Researcher: A loop isoleucine, ringed by binder side chains, marks this site on the target, a DUF2922 domain-containing protein from Lactobacillus.

The target sequence is MNKVLKLIFNNSKGKTSVITLHNPKSVDADTAKAAMQKIIDANIFDNAEINPYATIVGAKYYETQSTPIFDAE

The starting minibinder is SYRERQFERIKIVVRILLAFYPEEYAEAEDKDEYAEELAEEIFDEGLNGRELVEELGFSEEDYKELMEEVVDEAKEYFKEVEKEKEEEQ

Predicted structure:
């Protein structure tokens, strides 16, 4: 199963900025929010024109599946 | 220094993101290779590592060194996770 987790932030100019993780474990909302807040607090971009991790918007999984109707022998 | 401070901050963020993957690491056939590939993916694709380094004012050589440090950080993180599991036995 292929699953993508998107951690969605607003940057300091109000546009979205996204961290994308491929095939992570399942996490609840509190765990994801805590991780995102820690990323904000790390303050990587303290001297940059735009801070991509200014506020939390949310976190979403995107998942795709295919179910075979038949497979040739 | 600014470089050392930012490198440490970036590695902190990488460890935060690595915490999403302990189950896949445990099932990997080549765990060092898995940790390396995951760290590179997180840094380049997840964090846009090339743009991140450029935005912070770092050079191509700094990018290469940071990637090596990120890979080492990932290997160390997962060794800590496995050691904790063994001690629970």
């Amino acid at each position: 199963m292929n699953k993508v987790l998107k951690l969605i932030f607003n940057n300091s100019k109000g546009k979205t900025s996204v961290i994308t993780l491929h095939n992570p474990k399942s996490v609840d909302a509190d765990t994801a929010k805590a991780a995102m807040q820690k990323i904000i607090d790390a303050n990587i971009f303290d001297n940059a024109e735009i801070n991509p991790y200014a506020t939390i918007v949310g976190a979403k999984y995107y998942e795709t599946q295919s179910t075979p109707i038949f497979d040739a022998e | 220094s600014y470089r050392e401070r930012q490198f440490e901050r970036i590695k902190i963020v990488v460890r935060i993101l690595l915490a999403f993957y302990p189950e896949e690491y445990a099932e990997a056939e080549d765990k060092d290779e898995y940790a390396e590939e995951l760290a590179e993916e997180i840094f380049d694709e997840g964090l846009n590592g090339r743009e991140l380094v450029e935005e912070l004012g770092f050079s191509e050589e700094d990018y290469k060194e940071l990637m090596e440090e990120v890979v080492d950080e990932a290997k160390e993180y997962f060794k800590e996770v496995e050691k904790e599991k063994e001690e629970e036995q």

Modeller: That is target Ile44, next to Phe45 and Asp46. The binder's first helix runs from this loop, past the target helix bearing Ile39, to a hydrophobic patch around target Leu21. All structures and outcomes here are computed, so every verdict on binding is a prediction, not a measurement.

Researcher: With the starting binder as the reference, what do p.Arg9Met and p.Ile16Trp do in helix 1?

Modeller: This mutant ranks lower. Methionine loses arginine's salt bridge to target Asp46 and hydrogen bond to the Asn43 backbone, while tryptophan trades target Ala35 for Ala42. Either lost polar bonding or added bulk could be responsible.

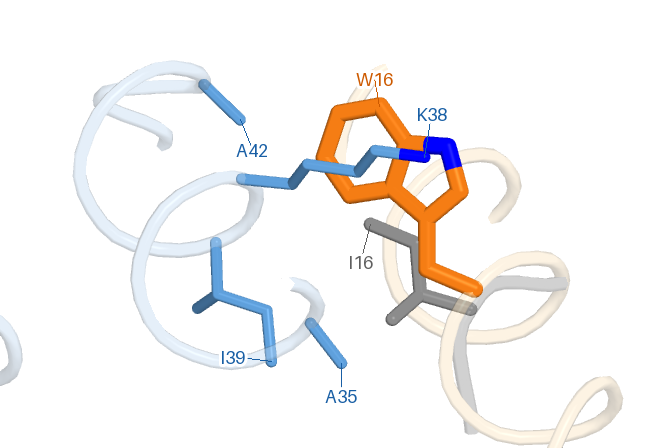
Edit p.Ile16Trp with target Ala35, Lys38, Ile39 and Ala42, showing the old side chain gray, the new orange and target residues blue. Dashes in these pictures mark polar contacts in a single prediction; the description keeps to bonds found in a majority of the models.

Researcher: What about p.Ile16Val, with p.Leu52Met in helix 4?

Modeller: The pair is predicted to boost binding and becomes the reference. Valine keeps isoleucine's contacts with target Ala35, Lys38 and Ile39, while methionine reaches target Ile44 as well as Phe45. Its flexible chain may fit that hydrophobic loop better, though neither edit is isolated.

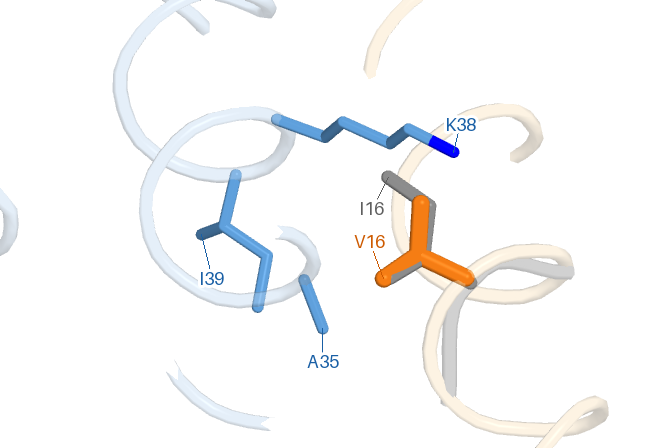
Edit p.Ile16Val beside target Ala35, Lys38 and Ile39.

Researcher: And p.Leu17Ile in helix 1, with p.Glu23Leu in helix 2?

Modeller: The ranking hardly moves, so the reference stays. Isoleucine retains target Leu21 but gives up Ile19, and binder position 23 has no steady partner before or after.

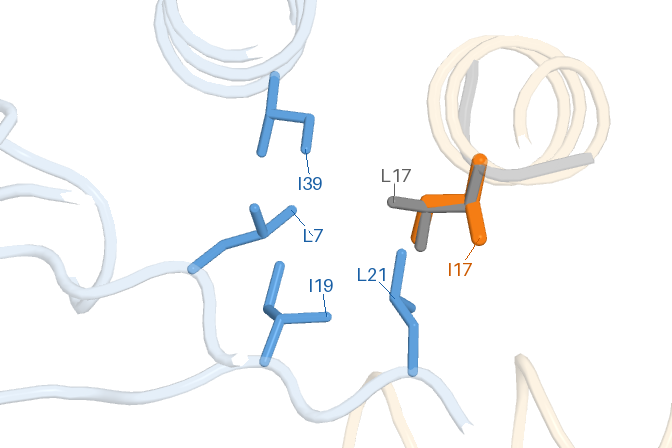
Edit p.Leu17Ile among target Leu7, Ile19, Leu21 and Ile39.

Researcher: How do p.Val13Arg and p.Glu24Ala fare in those same helices?

Modeller: They are expected to reduce affinity. Valine rests against target Ile39 and Ile44; arginine leaves Ile44 and hydrogen-bonds to Asn43 and the Ile39 backbone. Binder Gln6 and Arg9 lose their bonds to the target backbone, suggesting that the long, charged newcomer unsettles its neighbours. Binder Glu24 has little contact to lose.

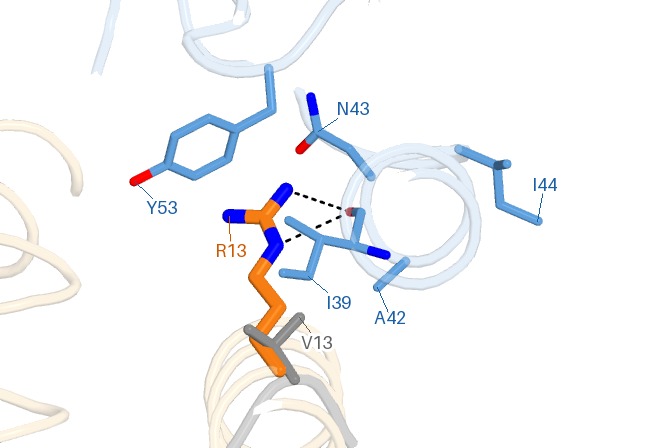
Edit p.Val13Arg with target Ile39, Asn43, Ile44 and Tyr53.

Researcher: What of p.Arg9Trp, with p.Leu56Tyr in helix 4?

Modeller: Predicted binding is about level, and neither edit is kept. Tryptophan exchanges arginine's polar bonds for broad contact including target Phe45, Pro52 and Tyr53. Tyrosine only grazes the loop where leucine meets target Ile44 and Phe45. Gains and losses may cancel.

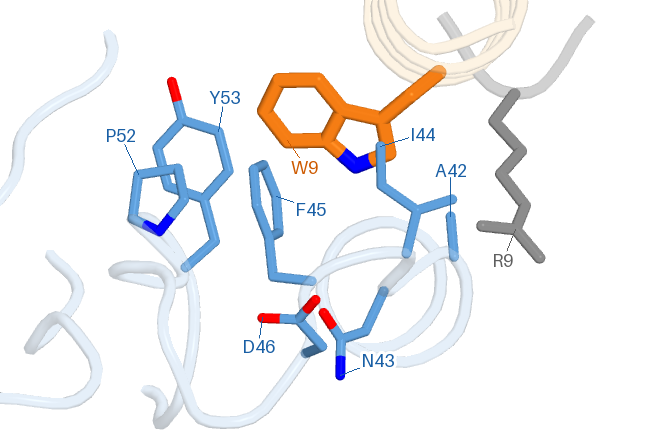
Edit p.Arg9Trp with target Ile44, Phe45, Asp46, Pro52 and Tyr53.

Researcher: And p.Ile10Val in helix 1, with p.Tyr21Ala in the following loop?

Modeller: This mutant ranks alongside the reference, which stands. Valine still meets target Ile44. Alanine loses tyrosine's hydrogen bond to the target His22 backbone and its contacts from His22 to Pro24. A new backbone bond between binder Ala19 and target Lys25 may help compensate.

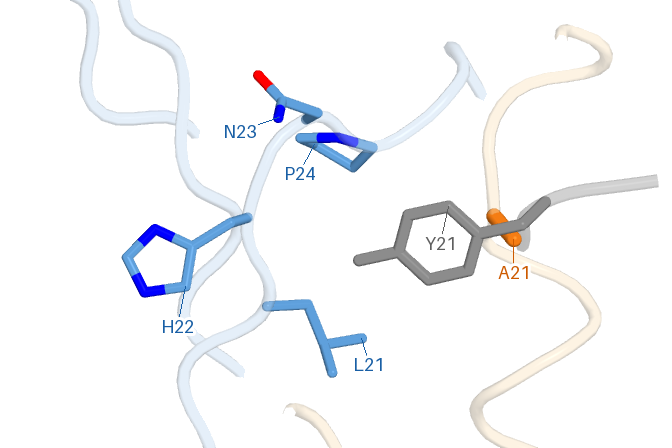
Edit p.Tyr21Ala beside target His22, Asn23 and Pro24.

Researcher: What happens with p.Phe20Glu in helix 1 and p.Leu47Val in helix 3?

Modeller: They are predicted to diminish binding. Phenylalanine nestles among target Leu5, Leu21, Pro24, Val27 and Ala35; glutamate keeps only Leu21 and Val27 and loses the backbone bond to Lys25. A charge probably suits this greasy patch poorly. Binder position 47 holds target Ile19 either way.

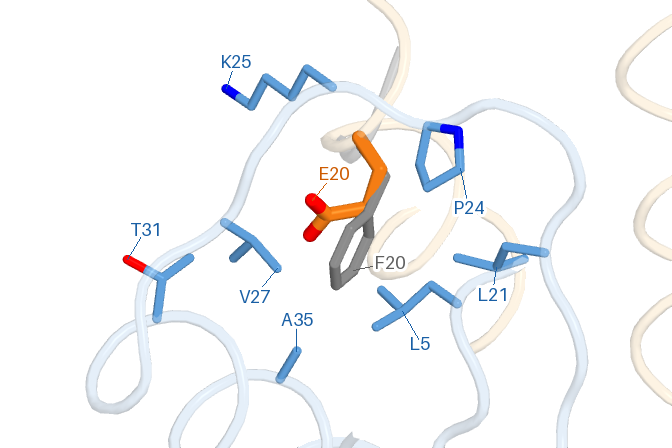
Edit p.Phe20Glu among target Leu5, Leu21, Pro24, Val27 and Ala35.

Researcher: How about p.Gly46Ser in helix 3 and p.Glu55Ala in helix 4?

Modeller: These are expected to enhance affinity, and both join the reference. Where glycine merely skims a target strand, serine hydrogen-bonds to its backbone at Thr20, plausibly satisfying an exposed polar group. Binder position 55 stays marginal, while binder Tyr2 gains target Asn47 and binder Glu41 leaves target His22. The credit belongs to the pair.

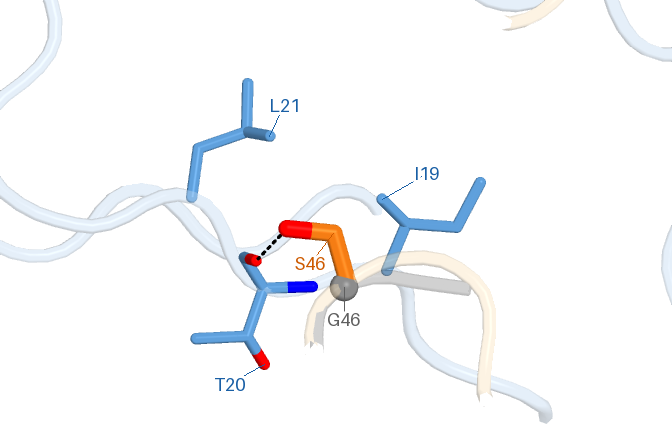
Edit p.Gly46Ser alongside target Ile19, Thr20 and Leu21.

Researcher: What do p.Arg9Lys and p.Ile10Val give?

Modeller: Expected affinity is essentially unchanged, so the reference remains. Lysine preserves the bonds to target Asp46 and the Asn43 backbone, and valine still touches Ile44. Similar chemistry seems sufficient, although binder Arg5 loses its salt bridge.

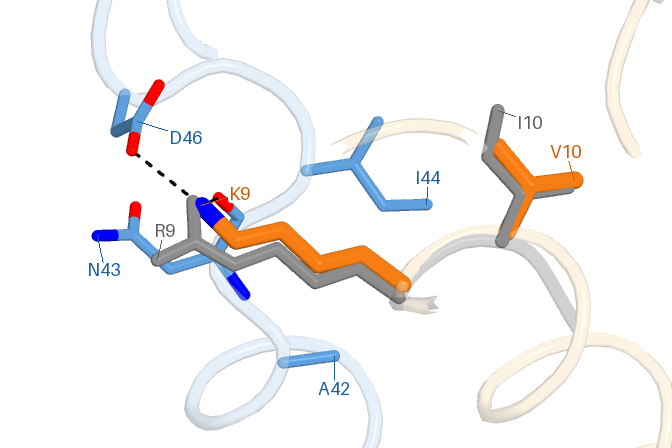
Edits p.Arg9Lys and p.Ile10Val with target Ala42, Asn43, Ile44 and Asp46.

Researcher: And p.Val16Trp with p.Met52Phe?

Modeller: That mutant ranks far lower. Tryptophan loses valine's contact with target Ile39, and binder Phe20 and Pro22 lose their hold on target Lys25. The new phenylalanine retains target Ile44 and Phe45. Both mutants carrying Trp16 drop in rank, suggesting excess bulk against the target helix, but each has another edit.

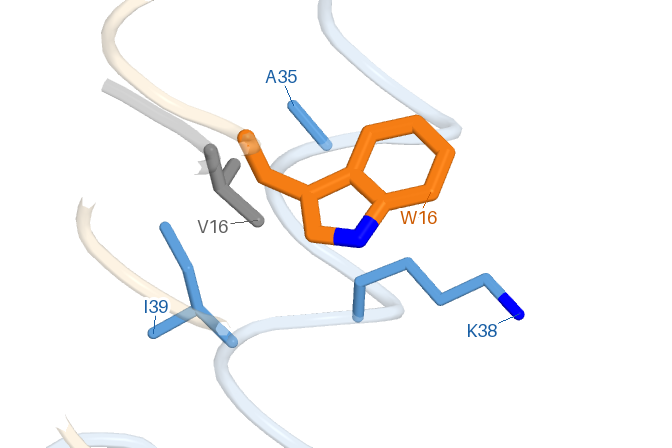
Edit p.Val16Trp beside target Ala35, Lys38 and Ile39.

Researcher: What follows from p.Arg5Ala and p.Ile10Leu in helix 1?

Modeller: Reduced affinity is expected. Alanine cannot form arginine's salt bridge with target Asp46, and leucine only brushes target Ile44, where isoleucine sits snugly. Both may loosen the grip on that loop.

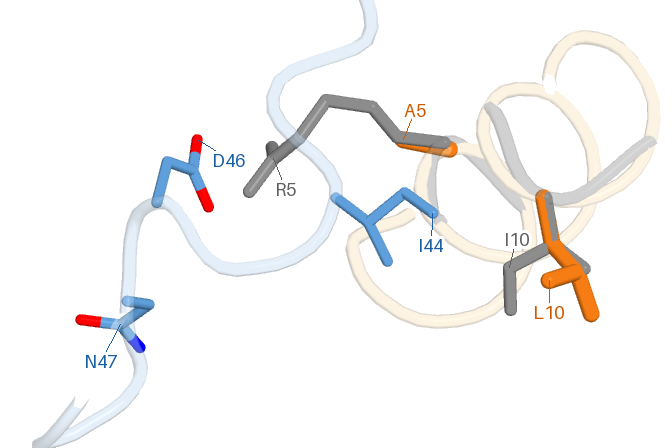
Edits p.Ile10Leu and p.Arg5Ala with target Ile44, Asp46 and Asn47.

Researcher: How does p.Tyr21Ala do with p.Met52Lys?

Modeller: The combination ranks lower. Alanine again sheds the bond to target His22, while lysine keeps target Phe45 but swaps Ile44 for Pro52. Since p.Tyr21Ala is tolerated in an earlier mutant, a charge beside the hydrophobic loop is the likelier cause, though the backgrounds differ.

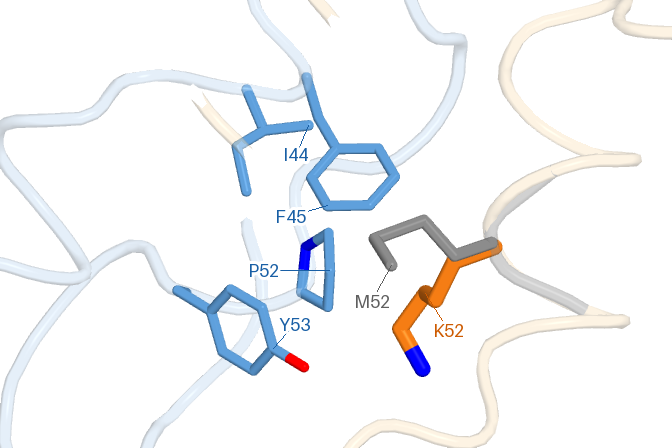
Edit p.Met52Lys with target Ile44, Phe45, Pro52 and Tyr53.

Researcher: What about p.Phe20Tyr and p.Leu56Gln?

Modeller: They are predicted to diminish binding sharply. Tyrosine keeps most of phenylalanine's contacts, losing target Ala35, and glutamine scarcely reaches target Ile44 and Phe45. Each brings a polar group to a nonpolar surface, which may be costly, but the contacts alone do not explain so large a drop.

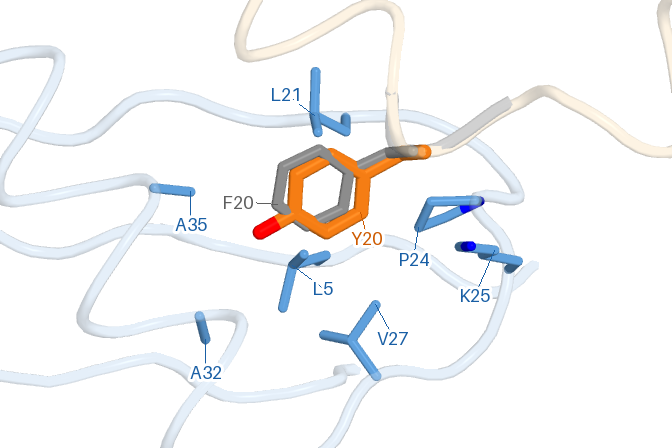
Edit p.Phe20Tyr among target Leu5, Leu21, Pro24, Val27 and Ala35.

Researcher: And p.Phe20Met with p.Met52Gln?

Modeller: This pair is expected to reduce affinity. Binder Met20 reaches only target Leu7 and Leu21, suggesting that a flexible chain covers the patch less well than a ring. Glutamine keeps target Phe45 but loses Ile44, and binder Arg5 and Gln6 lose their bonds to that loop.

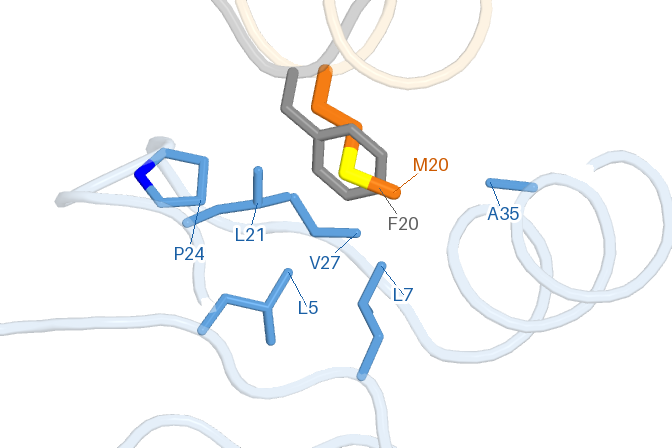
Edit p.Phe20Met among target Leu5, Leu7, Leu21 and Val27.

Researcher: Where do p.Arg9Phe and p.Met52Lys rank?

Modeller: Far lower than the reference. Phenylalanine touches the target loop without arginine's bonds to Asn43 and Asp46, and lysine, unlike methionine, finds no steady partner. Binder Arg5 and Gln6 also lose their bonds, so polar and hydrophobic anchors seem to give way together.

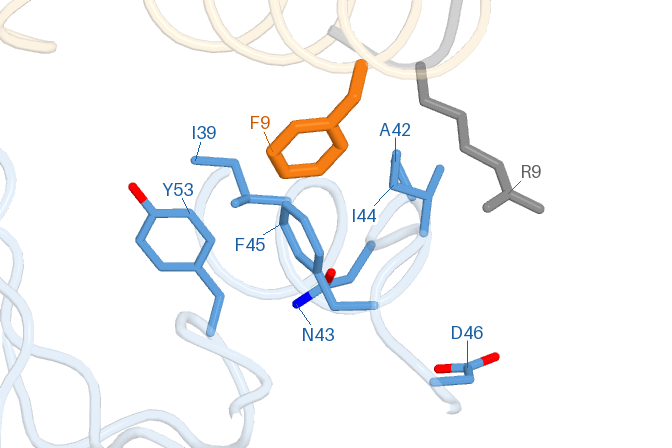
Edit p.Arg9Phe with target Ala42, Asn43, Ile44, Asp46 and Tyr53.

Researcher: What do p.Gln6Val and p.Val13Ile do in helix 1?

Modeller: Greatly diminished binding is predicted. Valine's side chain cannot replace glutamine's hydrogen bond to the target Ile44 backbone. Isoleucine adds target Ala42 to Ile39 and Ile44, while binder Leu56 loses target Ile44. The missing bond, crowding, or both could account for it.

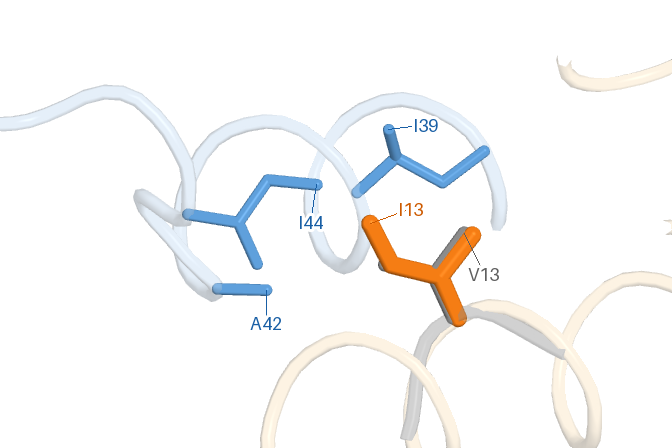
Edit p.Val13Ile beside target Ile39, Ala42 and Ile44.

Researcher: Which design ranks highest overall?

Modeller: The reference carrying p.Ile16Val, p.Gly46Ser, p.Leu52Met and p.Glu55Ala. It ranks far higher than the start, and its interface is modelled with confidence.

Its sequence is SYRERQFERIKIVVRVLLAFYPEEYAEAEDKDEYAEELAEEIFDESLNGREMVEALGFSEEDYKELMEEVVDEAKEYFKEVEKEKEEEQ

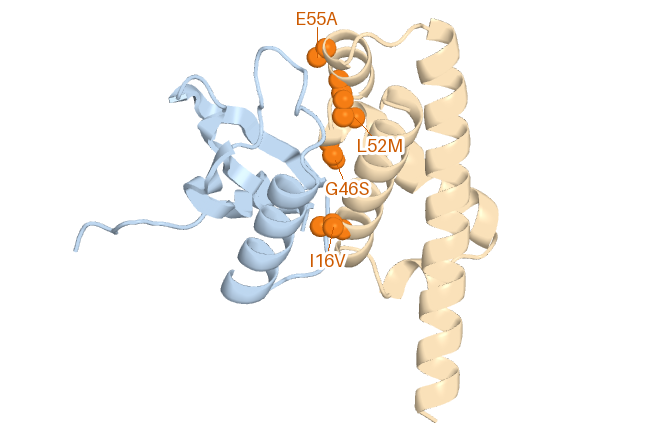
The whole final complex, with the target pale blue, the binder pale orange and side chains that differ from the start as orange spheres.

Researcher: So what does this target want from a binder?

Modeller: With the caution that all edits come in pairs, the predictions favor nonpolar cover for target Ile44 and Phe45, supplied by binder Ile10 or Val10, Val13, Met52 and Leu56. Around that cover, they favor binder Gln6 bonding to the loop backbone, and positive side chains at binder positions 5 and 9 facing target Asp46.

Elsewhere on the binder, they favor compact Val16 against the target helix, the plain aromatic ring of Phe20 in the hydrophobic patch, and Ser46 bonding to the target strand, accompanied by Ala55. Binder positions 17, 21 and 23 appear more forgiving. The predictions argue against bulky side chains at binder positions 13 and 16, and against polar or charged ones at 20, 52 and 56.